# Reading the interface of a minibinder, one substitution at a time

Our starting design is a 93-residue minibinder that lays one of its strands alongside a strand of its target, a bacterial GIY-YIG homing endonuclease. All the structures and binding effects we discuss are computed, and none has been measured.

Target: MHYVYVLKSQKSLKLYIGKASDLKTRIVEHNKGLNRSTKYGVPWRLIYYEAYLSKSDASQREASLKQGSSSIGHLKKRIKNSFNK

Starting design: MEPLKTMIKDLKNGNVAKIDFYYNPDSKTYYAITLVIPKGGSEEDAPDIVMVFTEEGEEPLIVLFGDGYADEEDVQEAIKIAKKEARELMRRQ

This is the structural model for those sequences.
Amino acid sequence: MHYVYVLKSQKSLKLYIGKASDLKTRIVEHNKGLNRSTKYGVPWRLIYYEAYLSKSDASQREASLKQGSSSIGHLKKRIKNSFNK
Amino acid sequence: MEPLKTMIKDLKNGNVAKIDFYYNPDSKTYYAITLVIPKGGSEEDAPDIVMVFTEEGEEPLIVLFGDGYADEEDVQEAIKIAKKEARELMRRQ
């Protein structure tokens, strides 16, 4: 399985969007400060993820979110309660 | 898609922020795609993408992607620049 996941920083109003095959381990790594992009936003909370059998589908989904399409706006509205916790 | 506006700003530490502003008519939101380009580098050397989503008078949402790295001071400086300009773009509506 390949996961596209969304972390929300508890320190600031920031999201991190990434892809991993081992989501639990990757979240632990983020919260240990082992990733340069997320180091300064620790602690991070998982607020959403999607699971794909195909690595290519997960990559395409991540790219769609990255391109600043309506995907991030729609996702935020879909998970409004999770986003605001 | 072509940005509404592109800003290129020198940051305090000598890195460069390239900030492209967009409007998404489907979600009715303004957003910016920001690259922090290393001193002496190019856009291809800037794997970090900082997205600022601005909704109706609310604080912008910052989204980080990938394995790239930007200094936290550069990120905060770029957010400040992008937030100010996004407010001007929204006011023109």
């Amino acid at each position: 399985m390949h996961y596209v996941y969304v972390l929300k920083s508890q320190k600031s109003l920031k999201l991190y969007i990434g892809k991993a095959s081992d989501l639990k381990t990757r979240i632990v790594e983020h919260n240990k400060g082992l990733n340069r992009s997320t180091k300064y936003g620790v602690p991070w909370r998982l607020i959403y993820y999607e699971a794909y059998l195909s690595k290519s589908d997960a990559s395409q989904r991540e790219a769609s979110l990255k391109q600043g399409s309506s995907s991030i706006g729609h996702l935020k509205k879909r998970i409004k309660n999770s986003f605001n916790k | 898609m072509e940005p509404l506006k592109t800003m290129i700003k020198d940051l305090k530490n000598g890195n460069v922020a390239k900030i492209d502003f967009y409007y998404n008519p489907d979600s009715k939101t303004y957003y910016a795609i920001t690259l922090v380009i290393p001193k002496g580098g190019s856009e291809e050397d800037a794997p970090d993408i900082v997205m600022v989503f601005t909704e109706e008078g609310e604080e912008p949402l910052i989204v980080l992607f990938g394995d790239g790295y930007a200094d936290e001071e550069d990120v905060q400086e770029a957010i400040k620049i992008a937030k100010k300009e996004a407010r001007e773009l929204m006011r023109r509506q």

In the binder's fifth strand, Ile62 and Leu64 form backbone hydrogen bonds with target Leu15 and Ile17, while Leu61, Val63 and Phe65 cover hydrophobic side chains. The following loop and helix meet target Arg36, Ser37 and Tyr40. Other binder strands lie against target Lys66, Ser70 and Ile72.

## Ile49→Gln

We begin in the fourth strand with Ile49→Gln, and predicted affinity rises. Isoleucine simply rests against target Lys66, whereas glutamine hydrogen-bonds to that residue's backbone. An amide probably suits this spot because it offers a polar partner that a hydrocarbon cannot. Gln49 enters the working design, our best sequence so far and the basis for each comparison.

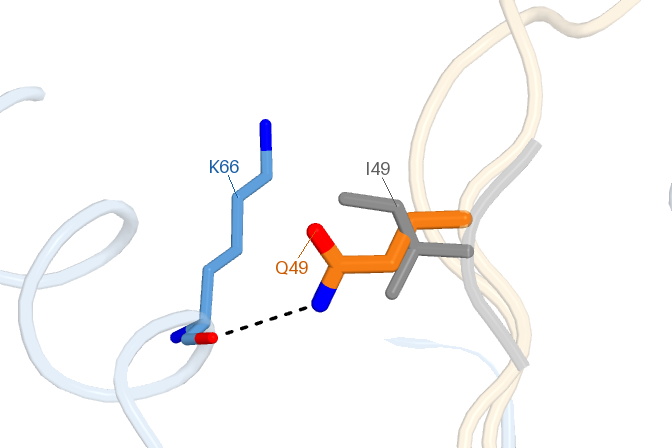
Ile49→Gln beside target Lys66, with the old side chain in gray, the new in orange and the target in blue. Here and below, any dashes link polar atoms that lie close in one sampled model; a bond that most other predictions lack is treated as absent in the text.

## Leu61→Met

With Leu61→Met in the fifth strand, the modelled interface deteriorates. Leucine touches target Leu13, Leu15, Lys76 and Phe83; methionine retains only Leu15 and Phe83. Both are hydrophobic, so the branched shape seems to fill this patch better. We keep leucine.

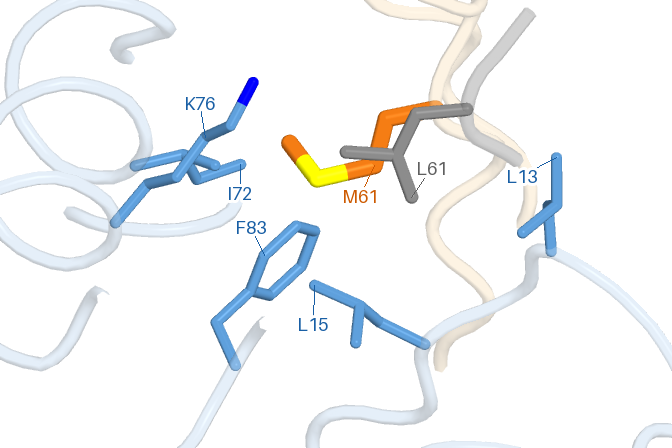
Leu61→Met among target Leu13, Leu15, Ile72, Lys76 and Phe83.

## Leu64→Lys

Further along that strand, Leu64→Lys is disfavored by the calculation. Lysine preserves the strand pairing and adds a hydrogen bond to the backbone of target Ser37, but gives up leucine's packing against target Tyr16. Other contacts also disappear, including the bond from binder Asp48 to Ser37. The new bond apparently cannot repay these losses, and Leu64 stays.

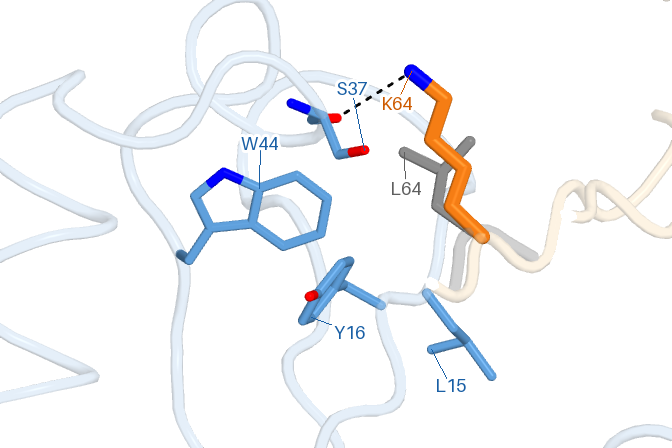
Leu64→Lys with target Leu15, Tyr16, Ser37 and Trp44.

## Glu72→Pro

Moving to the binder's helix, Glu72→Pro is predicted to stabilize the complex. In the working design, glutamate leans only on target Tyr40; proline reaches Arg36 and Lys39 as well. Nearby, the backbone of binder Tyr69 gains a hydrogen bond to Arg36. Proline is often comfortable at the start of a helix, and its ring plausibly gives these side chains a firm surface to lie against. We carry it forward.

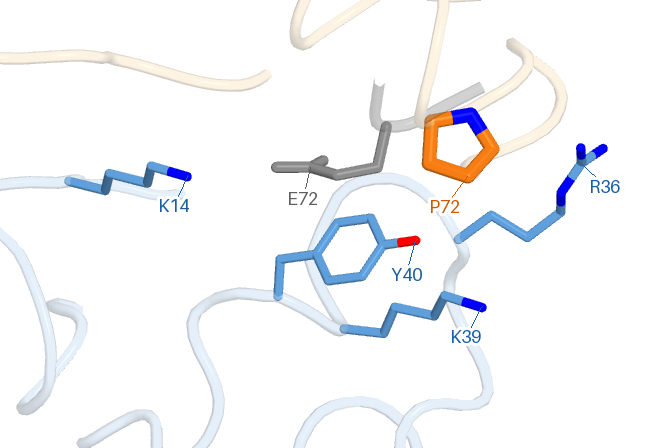
Glu72→Pro with target Lys14, Arg36, Lys39 and Tyr40.

## Phe65→Ser

Predicted binding is far weaker after Phe65→Ser, at the end of the fifth strand. The aromatic ring spans target Ile17, Leu65 and Lys66, while serine no longer reaches Leu65. A small polar group likely leaves this hydrophobic surface poorly covered, so phenylalanine remains.

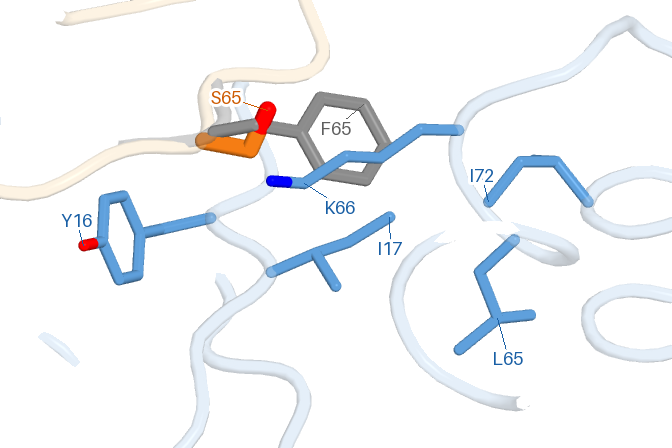
Phe65→Ser facing target Ile17, Leu65, Lys66 and their neighbors.

## Gly66→Ile

Next door, Gly66→Ile is strongly disfavored by the calculation. This loop glycine bonds through its backbone to target Tyr16. With isoleucine, the binder cannot be placed reliably, so we can only suspect that a bulky, branched residue crowds or distorts the turn. Glycine stays.

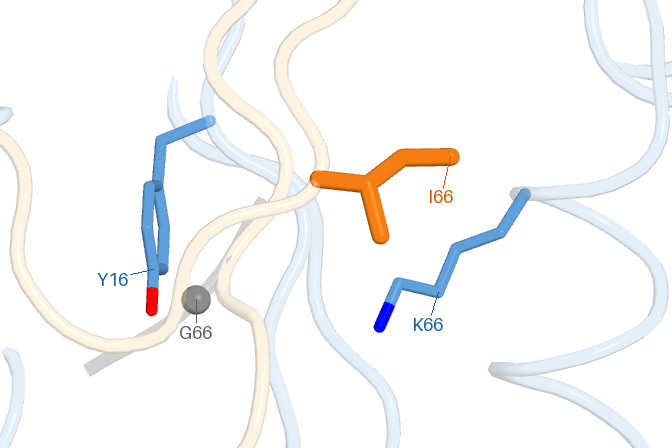
Gly66→Ile near target Tyr16 and Lys66, with the variant laid onto the earlier design's pose.

## Tyr31→Met

In the third strand, Tyr31→Met leaves predicted affinity essentially unchanged. Tyrosine lies over target Gly68 and Ser69, and methionine over Ser69 alone. Neighboring contacts shift too, yet the ring appears dispensable. With nothing gained, the working design retains tyrosine.

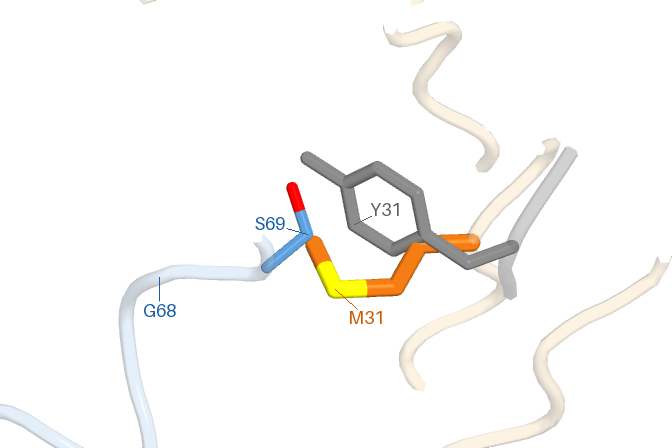
Tyr31→Met beside target Gly68 and Ser69.

## Gly68→Asp

Back in the binder's loop, predicted affinity falls sharply with Gly68→Asp. Glycine only grazes target Asn35, Arg36 and Ser37, and aspartate finds no lasting partner. Binder Tyr69 loses its bond to target Arg36, and binder Leu64 its contact with target Trp44. The cost may lie in the shape of the loop, and we set the substitution aside.

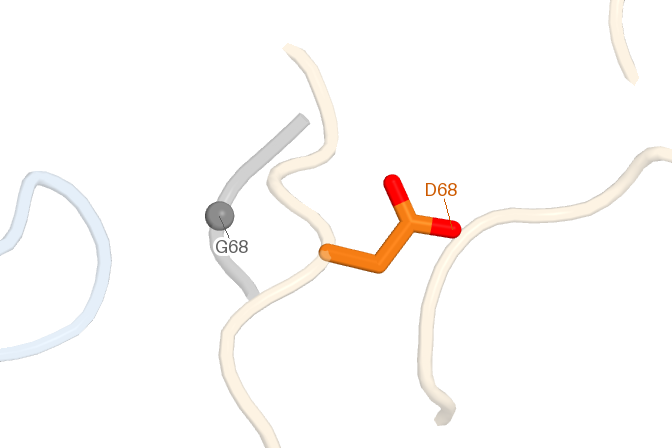
Gly68→Asp, with the old binder laid onto the new pose and no target residue near enough to draw.

## Ile62→Leu

Ile62→Leu merely moves a branch point in the fifth strand, and it is predicted to destabilize the complex greatly. Isoleucine pairs its backbone with target Leu13 and Leu15 and rests against Lys14. The leucine variant has no dependable bound arrangement to inspect. Branching next to the backbone favors strand geometry, which may be what isoleucine supplies. We keep it.

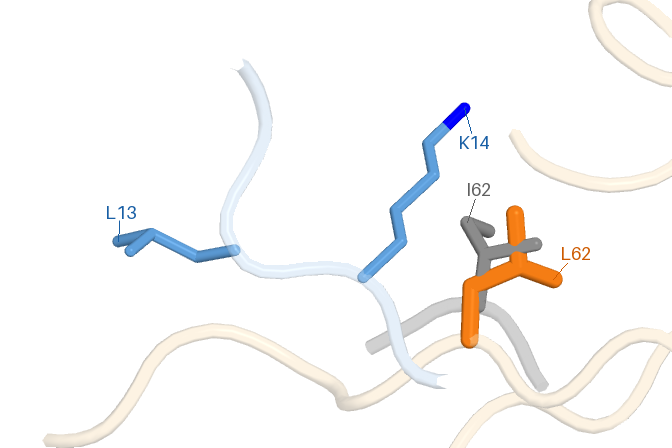
Ile62→Leu alongside target Leu13 and Lys14.

## Gln76→Glu

On the helix we try Gln76→Glu, and the modelled interface improves. Glutamine hardly reaches target Tyr40; glutamate settles against it and forms a salt bridge with target Lys14. Some hydrogen bonds rearrange around target Arg36 and Ser37, but the added negative charge is the likeliest explanation. Glu76 joins Gln49 and Pro72 in the working design.

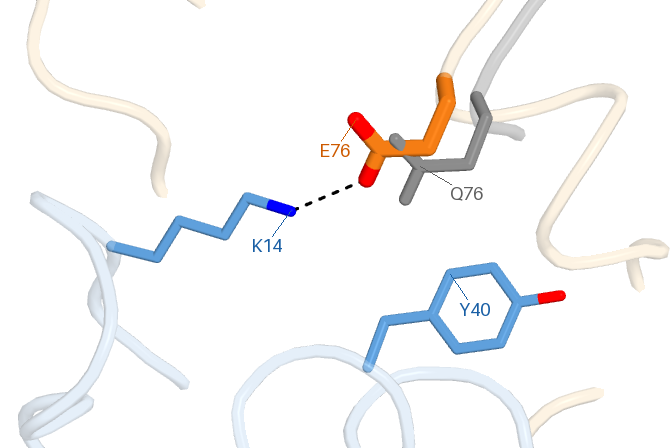
Gln76→Glu with target Lys14 and Tyr40.

## Asp67→Thr

The loop substitution Asp67→Thr makes predicted binding much weaker. Aspartate only brushes target Tyr16, Asn35 and Ser37, and the variant's placement is uncertain, so the contacts do not explain the loss. Aspartate often supports turns and may do so here. It remains in place.

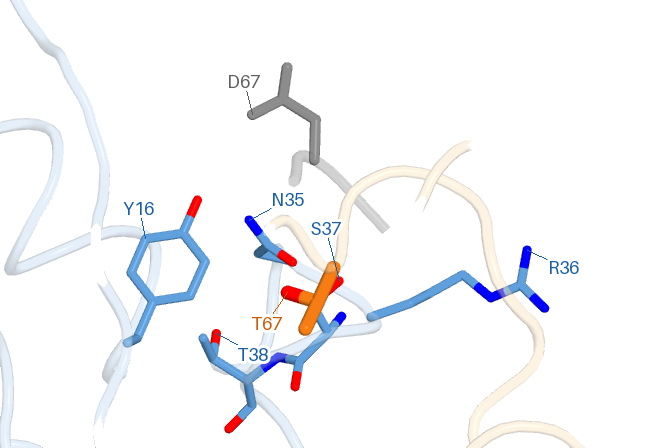
Asp67→Thr laid onto the earlier design's pose, near target Tyr16 and Asn35 through Thr38.

## Leu64→Pro

Returning to the fifth strand, Leu64→Pro is heavily disfavored by the calculation. Leucine pairs with the backbone of target Leu15 and Ile17 and now touches both Tyr16 and Trp44. Proline yields no trustworthy complex, probably because it lacks the amide hydrogen needed for pairing and kinks the strand. Leucine is retained.

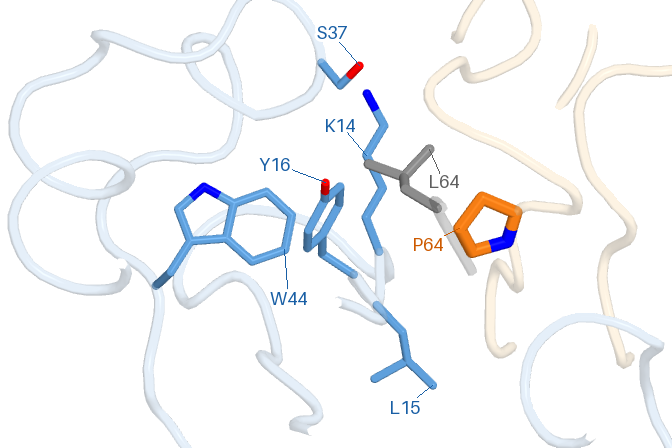
Leu64→Pro with target Lys14, Leu15, Tyr16, Ser37 and Trp44.

## Gly68→Gln

The modelled interface deteriorates severely with Gly68→Gln. The binder's backbone here now bonds to target Ser37, and glutamine preserves that bond, so direct contacts give no explanation. Since a charged and a neutral replacement both fare badly, the loop may need backbone angles that come easily only to glycine. We leave it unchanged.

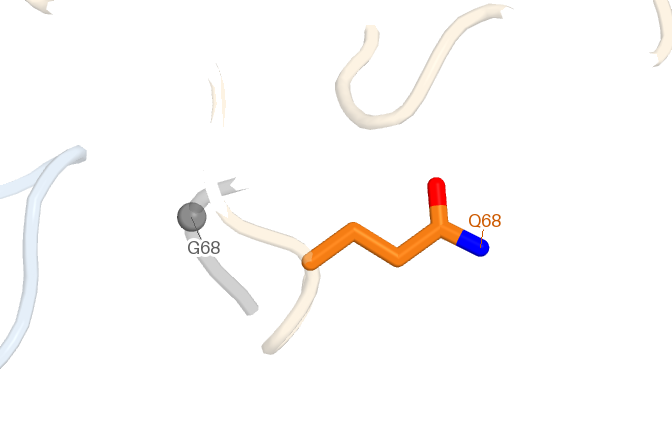
Gly68→Gln, with the old binder overlaid on the new pose and no target residue within drawing distance.

## Asn24→Ser

Predicted affinity falls when we make Asn24→Ser in the second strand. Asparagine hydrogen-bonds to target Ser69 and Ser70, whereas serine holds only Ser69. The shorter side chain seems unable to bridge the pair, and Asn24 stays.

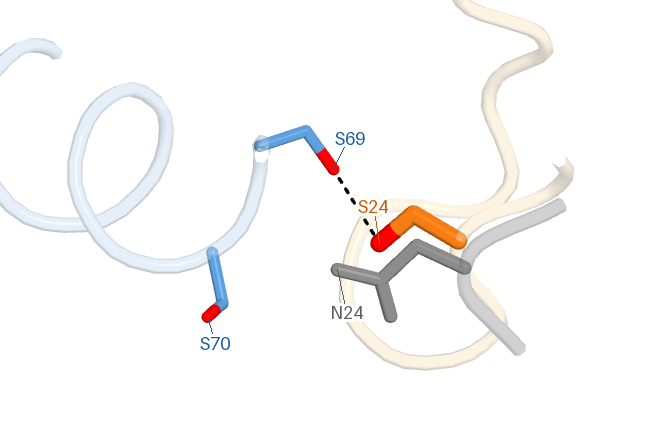
Asn24→Ser opposite target Ser69 and Ser70.

## Pro72→Val

At the start of the helix, Pro72→Val gives far weaker predicted binding. Proline contacts target Arg36 and Tyr40; valine, like the earlier glutamate, touches only Tyr40. A new salt bridge from binder Asp71 to Arg36 does not compensate. The ring's shape and rigidity appear to matter more than hydrophobicity alone, so we keep proline.

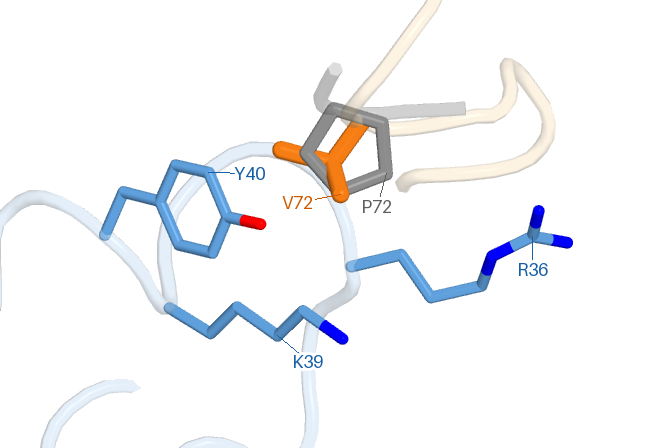
Pro72→Val beside target Arg36, Lys39 and Tyr40.

## Val63→Met

In the middle of the fifth strand, Val63→Met is predicted to destabilize the complex severely. Valine nestles among target Leu15, Ile17 and Ile72, while methionine leaves the binder without a convincing position. Its longer chain may overfill the space. Valine stays.

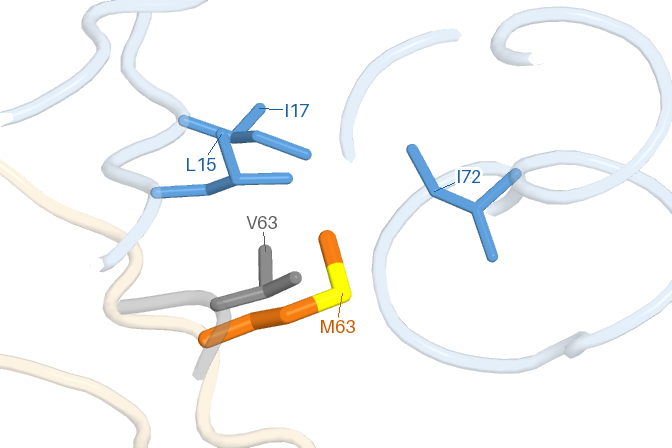
Val63→Met among target Leu15, Ile17 and Ile72.

## Ile49→Gln/Glu72→Pro/Gln76→Glu

The best design from these trials carries Ile49→Gln/Glu72→Pro/Gln76→Glu. Its interface is modelled with confidence, and its predicted binding is far stronger than that of the starting design.

Final design: MEPLKTMIKDLKNGNVAKIDFYYNPDSKTYYAITLVIPKGGSEEDAPDQVMVFTEEGEEPLIVLFGDGYADPEDVEEAIKIAKKEARELMRRQ

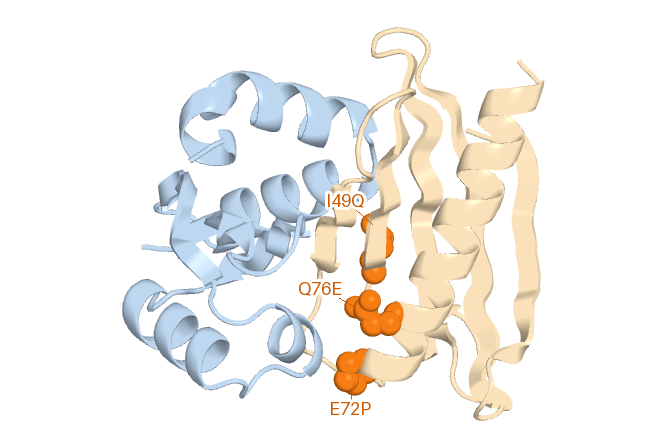
The final complex, with the target pale blue, the binder pale orange and the side chains from Ile49→Gln/Glu72→Pro/Gln76→Glu as orange spheres.

So what does this target want? The predictions favor a binder strand that pairs with target residues 13 to 17 and carries closely fitted hydrophobic side chains: leucine at 61 and 64, beta-branched isoleucine and valine at 62 and 63, and an aromatic ring at 65. They then favor a loop built from Gly66, Asp67 and Gly68.

Around that core, the calculation prefers amides at binder positions 24 and 49, serving target Ser69 and Ser70 and the backbone of target Lys66. It prefers proline at 72 against target Arg36 and Tyr40, and a negative charge at 76 opposite target Lys14. Binder position 31 accepts methionine about as well as tyrosine. The predictions advise against proline or polar replacements in the pairing strand, against side chains on the loop glycines, and against assuming that one hydrophobic residue in that strand can stand in for another.